Substitutions in a minibinder against a Neisseria meningitidis NYN domain

The target was an NYN domain-containing protein from Neisseria meningitidis, possibly a single domain of it. Its binding site comprised an exposed, largely hydrophobic strand and the helices and loops flanking it. All structures and effects reported here came from a structural model and remain unverified predictions.

Target sequence: MKTAILIDGAFFIKRVRSLGLSQNPHDAKRIADLAFRYSMLHLKDKINGTDQMDDLYRIFFYDCVPFEKKMHNPVSHRAIDFSKTPEAIFRCNLHTELKKKRKLALRLGKLSDNTAWILKPQVMKNLLKNPSTQITENDVVLDVKQKGVDMRIGLDISSITLKKQADKIIFVFW

Starting binder, 78 residues: DLEEIKKQAEEAAEILKKAFPKLNKDSSGELYATIQYREEDGESYYYLKLYTKDGALFEIYVYQFGGFIVMEIIRRKR

This is the structural model for those sequences.
Amino acid sequence: MKTAILIDGAFFIKRVRSLGLSQNPHDAKRIADLAFRYSMLHLKDKINGTDQMDDLYRIFFYDCVPFEKKMHNPVSHRAIDFSKTPEAIFRCNLHTELKKKRKLALRLGKLSDNTAWILKPQVMKNLLKNPSTQITENDVVLDVKQKGVDMRIGLDISSITLKKQADKIIFVFW
Amino acid sequence: DLEEIKKQAEEAAEILKKAFPKLNKDSSGELYATIQYREEDGESYYYLKLYTKDGALFEIYVYQFGGFIVMEIIRRKR
């Protein structure tokens, strides 16, 4: 049986971090290795209880380009280079490590153009309790959203199954 | 933890509706198989059958594996 493995990258990263499967949440090589090894576990037929191995068509890892723009904090007006943040560096390194994996296709989408500065939830709660609380530069965070990743995954599921490129799809999404 | 798997199975059904828009045009009134809970050999999962108007059959399994929730989609011969 020919099998495709589809991984929602944002949820995979979040779940790996939540389960403590990497001590360092920015260990790009570890997380890329986990994505590959976890995918390989799905090639064994789990439903029939046999040791038959599926043929791997491809692993698709869906993510977005990291946010790398230079901006100014709306409170302090200090310049921020988002390309130098630990998360941006991690995402670049992760994508580099994933490209080294055999039969793994990195499917990168775009970020939304509608970015916004928002108050951290704890800061919002504090402000509601004490309205005289002064807002500092560390109380805001940039809200960056992905564009259309669910639709892209759905289109790929449809294309793979209808074109008979694989007999089975394994979609890892939580 | 079956409630989380059920919730994710329902969200998976919404993804499938986007993937197979012609499924919404089935005249039977059961465009989507009702999500069914199943237990086999000590393993719990949710199950769906989807039929296209052209008669293709897809079997969908939603289960937990290795700490992740997984949707398995299998194209079947009729």

In the starting design, the binder's fourth strand (F68 to R75) paired with target D167 to W174 through backbone hydrogen bonds. Binder F65 and F68 packed around target Y38, and the binder's first helix lay over target F171 and F173. Each variant was compared with the reference, the best design up to that point, initially the starting design. All substitutions were in the binder.

(1) The F65L/V70A variant was predicted to engage the target less strongly than the reference did. On the third strand, F65 had packed against target Y38, L41 and H42; leucine kept the backbone hydrogen bond to Y38 but no longer packed against it. V70 had rested on target H42, whereas alanine only grazed its surroundings. Both side chains shrank, which probably left this aromatic patch underfilled.

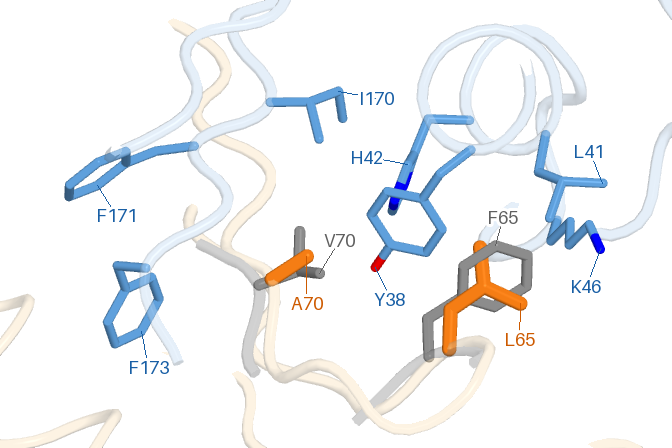
F65L and V70A near target Y38, L41 and H42, with old side chains in gray, new ones in orange and target residues in blue. These views use one predicted model apiece and draw its polar contacts as dashes; the text counts only contacts that most of the models share.

(2) When I15T, S27P and R75P were introduced, predicted binding held about steady. I15T removed a hydrophobic contact between the first helix and target F171, and loop position 27 had no lasting contact in either form. R75P relieved a like-charge approach to target K164 and added packing on target T161, but sacrificed the backbone hydrogen bond to target D167. Gains and losses may have cancelled, and the reference was kept.

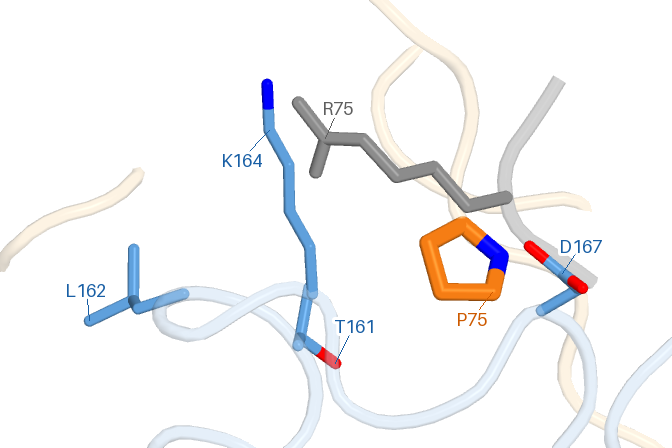
R75P near target T161, K164 and D167.

(3) With Y63F, F65L, V70T and E72K, the modelled binder gripped the target worse. Removing the Y63 hydroxyl exchanged a hydrogen bond to target K46 for packing on target H42, and L65 lost the packing on target Y38 and L41. T70 added a hydrogen bond to Y38, while K72 packed on target K168 and I170 as glutamate had. As in variant 1, the smaller residue at 65 was a plausible cause, though it was not tested alone.

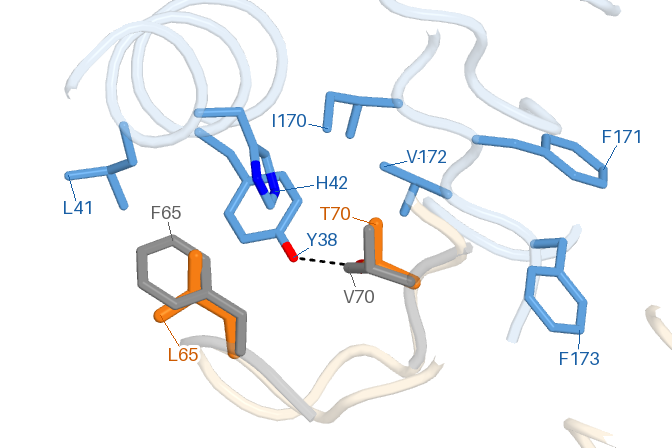
V70T and F65L near target Y38, L41 and H42.

(4) For the G67D/F68Y/I69D variant, binding was expected to be weaker than that of the reference. D67 kept the loop's backbone hydrogen bond to target R15 and touched target L19. Y68 hydrogen-bonded to target H42 but gave up the packing that F68 had made on target F12 and R15. D69 stayed paired with target F173 but lost both backbone and side-chain contact with target W174. A carboxylate probably suited this aromatic surface poorly.

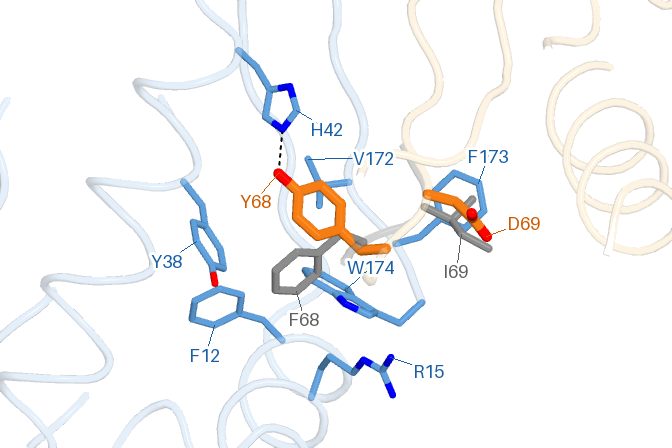
F68Y and I69D near target F12, Y38, H42, F173 and W174.

(5) Our model estimated that Q8K and S44K left binding essentially unchanged. On the first helix, K8 packed against target F173 and W174 as glutamine had, presumably through its aliphatic stem. Position 44, on the second strand, stayed clear of the target. Neither substitution was retained.

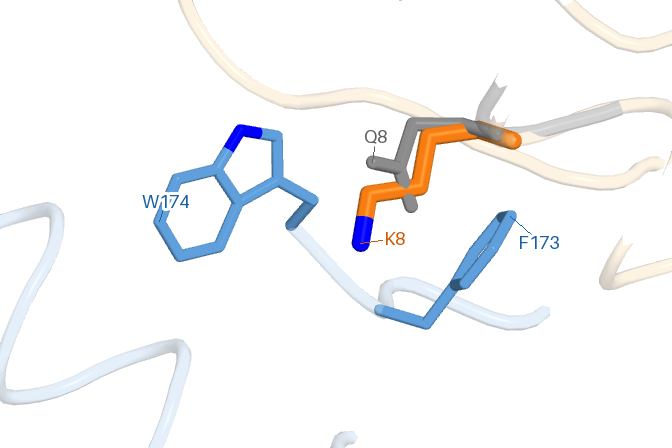
Q8K beside target F173 and W174.

(6) The binder bearing A12L and E72L was predicted to engage the target far less tightly than the reference did. On the first helix, A12 had brushed target F173, whereas leucine made no stable contact, and nearby I15 lost target F171. L72 still packed on target K168 and I170. These modest contact changes did not explain so large a decline.

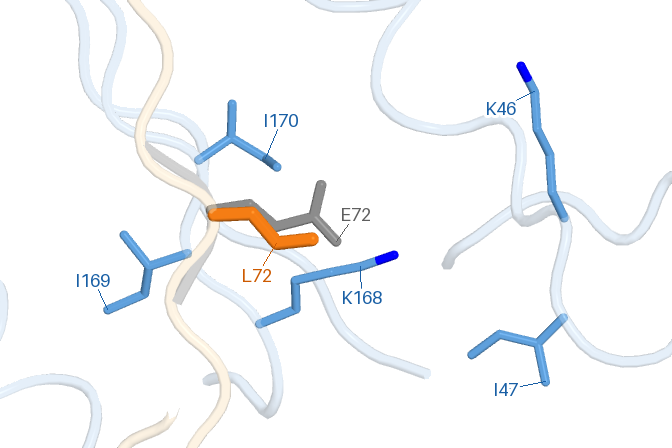
E72L near target K168 and I170.

(7) The E72Q/R75K variant was predicted to engage the target about as strongly as the reference did. Q72 kept its packing and added a hydrogen bond to target D45, a more natural partner for an amide than for another acid. K75 kept the backbone bond to target D167 without the close approach to target K164. Despite further new contacts with target I47 and N48, the variant did not displace the reference.

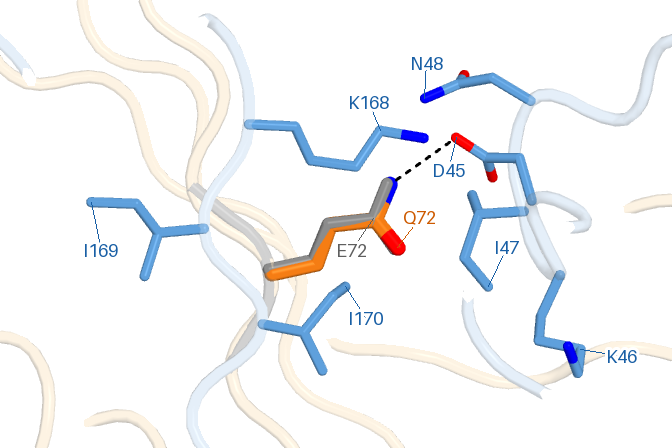
E72Q near target D45, K168 and I170.

(8) When E4H, I69V, E72K and R75P were introduced, predicted binding improved, and this variant became the reference. K72 kept its packing on target K168 and I170 while adding a salt bridge to target D45 and a hydrogen bond to the backbone of target I47. H4 brought the first helix onto target W174, and V69 still packed on target F173 and W174, although its backbone bond to W174 was lost. P75 again traded the backbone bond and charge repulsion for packing on target T161. The salt bridge may have helped, but E72K had not formed it in variant 3, and no substitution could be credited alone.

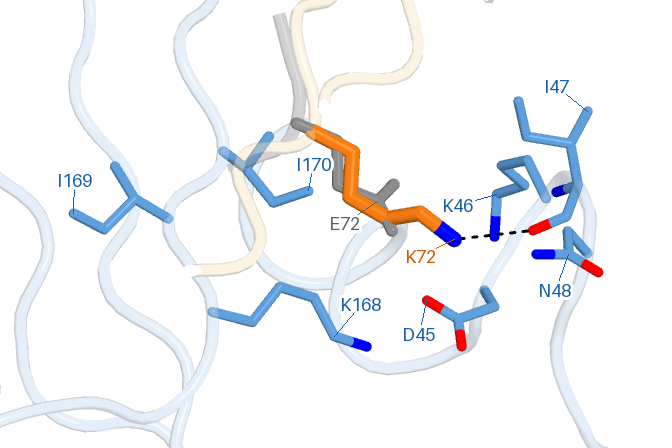
E72K near target D45, I47, K168 and I170.

(9) With Q8V, G67W, V69M and V70N, the modelled grip on the target was worse. V8 and M69 kept their predecessors' contacts, and W67 added packing on target L19 and L21. N70 replaced packing on target H42 with a hydrogen bond and touched target I170. Elsewhere, binder H4 and L16 lost target W174 and I157, respectively. The new contacts apparently did not compensate for these losses.

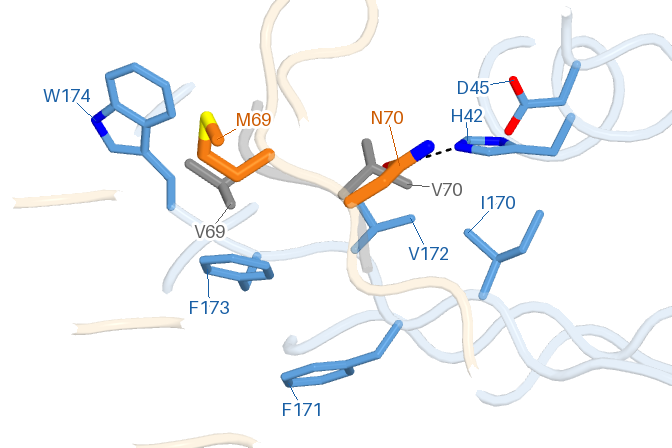
V69M and V70N near target H42, I170, F173 and W174.

(10) For the L23I/K77Y variant, expected binding was on par with that of the reference. Isoleucine lost the packing that loop residue L23 had made on target S158 and L162. Near the binder's C terminus, Y77 reached L162, where lysine had made no steady contact. One peripheral contact seemed to replace another, and the reference stood.

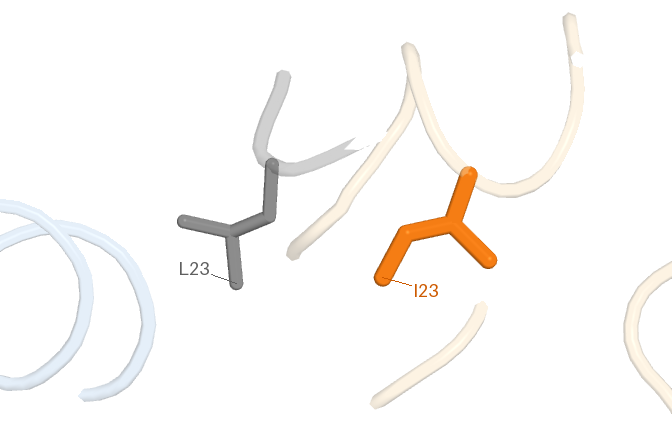
L23I, shown with the old binder laid onto the new pose and no target residue close enough to be drawn.

(11) Our model estimated that L16Q, A19G and F65P greatly diminished binding. It could not place this binder with confidence, so no new contacts could be assigned. L16 and A19 had packed on target I157 and G154, and F65 on target Y38, L41, H42 and K46. All three substitutions reduced hydrophobic surface; glycine may also have destabilized the helix, and proline may have distorted the strand.

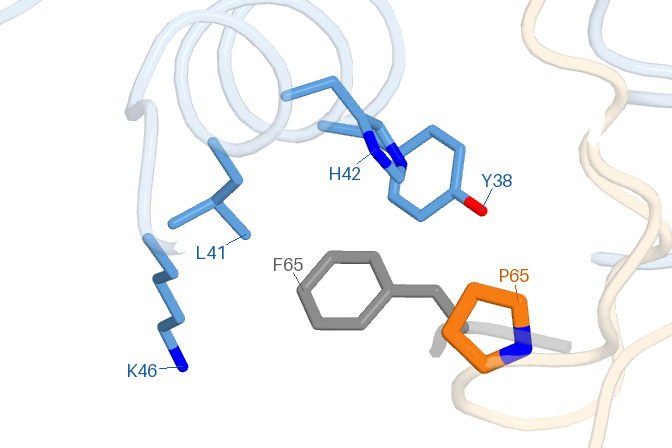
F65P near target Y38, L41, H42 and K46.

(12) The binder bearing Q8E, E40L and F58L was predicted to engage the target about as tightly as the reference did. E8 still packed on target F173, suggesting, with variant 5, that charge mattered little there. On the first strand, L40 firmed up a marginal contact with target N48. L58 largely withdrew from target T161, which binder F20 now contacted. None of the substitutions was carried forward.

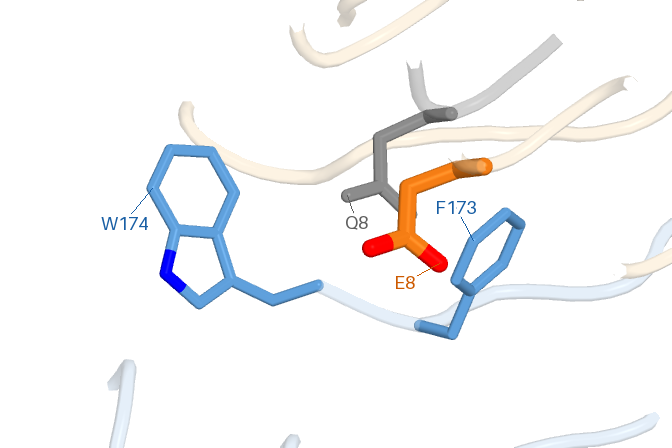
Q8E near target F173 and W174.

(13) The L23E/M71A variant was predicted to engage the target more strongly than the reference did, and replaced it. E23 gave up the packing on target S158 and L162. A71 kept its backbone pairing with target F171 but no longer packed on the ring, which binder I15 now reached. The smaller residue may have let the helix settle against F171, and glutamate may have suited an exposed loop. The contacts did not clearly explain the gain, particularly as binder E11 now approached the like charge of target D150.

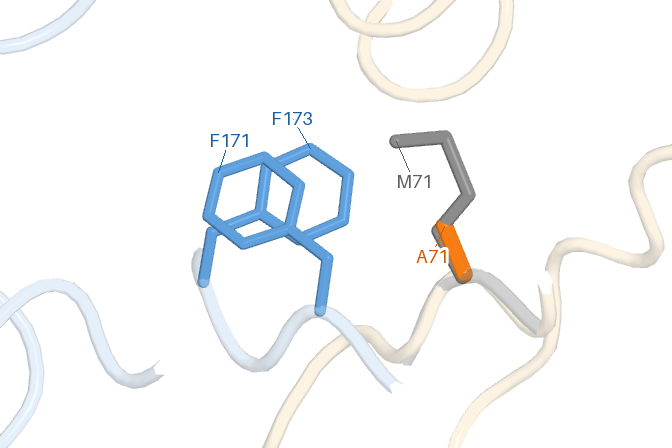
M71A beside target F171 and F173.

(14) When A12L, E40K and K77V were introduced, predicted binding improved, and the variant became the reference. L12 packed on target F171 as I15 left it, and V77 gained packing on target T161; K40 lost a faint contact with target N48. Binder K18, A19 and F58 also gained contacts with target M151, L155 and I157, respectively. A12L had made no stable contact in variant 6, when M71 was present, so M71A may have made room for the leucine.

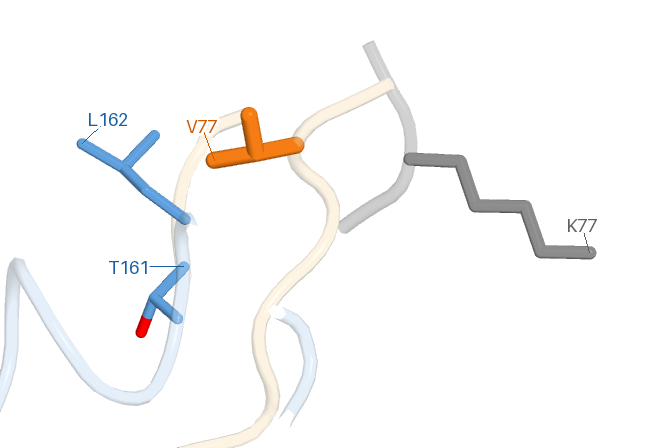
K77V near target T161 and L162.

(15) With L16F, V69Y and K72M, the modelled binder gripped the target far worse. F16 and Y69 kept their predecessors' contacts, but the first helix lost contacts with target W174, D150 and L155, perhaps displaced by the larger rings. M72 packed on target D45, I47, K168 and I170 but could not form the salt bridge. As in variant 6, a nonpolar residue at 72 accompanied a large decline, though other substitutions were present both times.

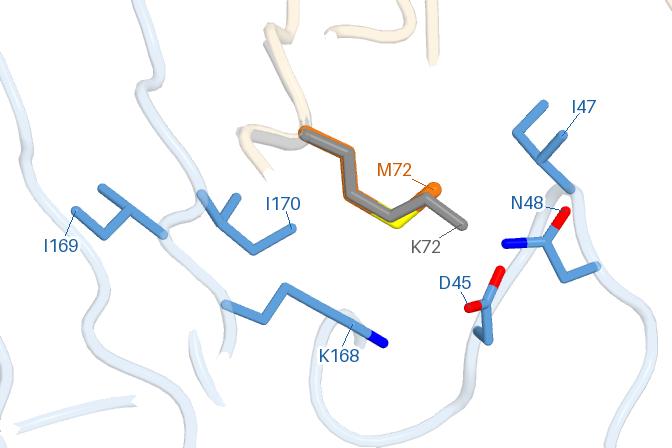
K72M near target D45, I47, K168 and I170.

(16) For the Y61F/K72Y variant, binding was expected to be on par with that of the reference. On the third strand, F61 packed on target I47 as tyrosine had. Y72 lost the salt bridge to target D45 but hydrogen-bonded to target H42 and packed on target H42, I47, K168 and I170. A different polar contact with broader packing apparently could stand in for the salt bridge. The reference was kept.

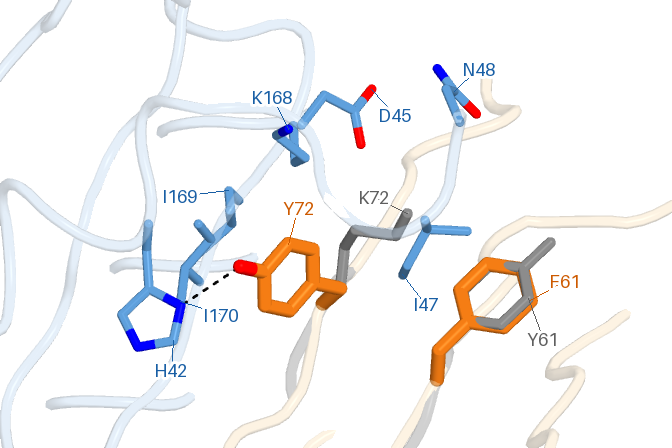
K72Y and Y61F near target H42, D45, I47 and I170.

The best design was variant 14, which carried E4H, A12L, L23E, E40K, I69V, M71A, E72K, R75P and K77V. It was predicted to bind far better than the starting design, with a confidently modelled interface.

Final binder: DLEHIKKQAEELAEILKKAFPKENKDSSGELYATIQYREKDGESYYYLKLYTKDGALFEIYVYQFGGFVVAKIIPRVR

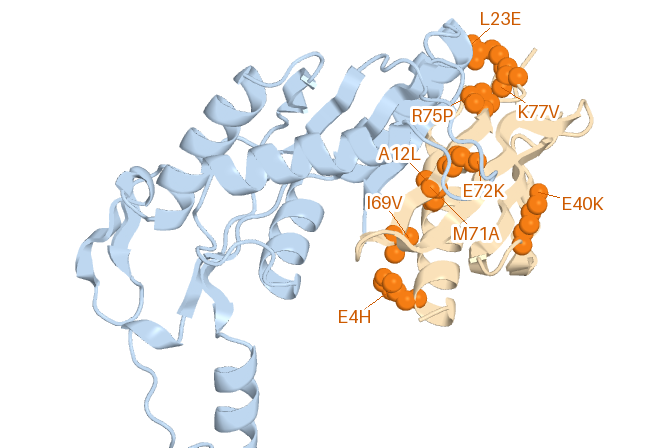
The final complex, with the target in pale blue, the binder in pale orange and side chains that differ from the start as orange spheres.

Overall, the predictions favored a binder strand paired through positions 69, 71 and 73 with target I169 to F173. Beside it, they favored phenylalanine at binder 65 and 68 against the target Y38 patch, glycine at 67, and compact valines at 69 and 70. Binder 72 appeared to need a side chain that could both pack on target K168 and I170 and make a polar contact, as lysine did with target D45. Alanine at binder 71 with leucine at 12 suited target F171, while binder L16, A19, P75 and V77 covered the target helix from G154 to T161. Binder position 8 tolerated either charge.

The predictions disfavored variants that removed the ring at binder 65, replaced G67, F68, V70 or L16, put an acidic or bulky residue at 69, or made 72 purely nonpolar. Because substitutions were always tested in groups, these preferences remained inferences.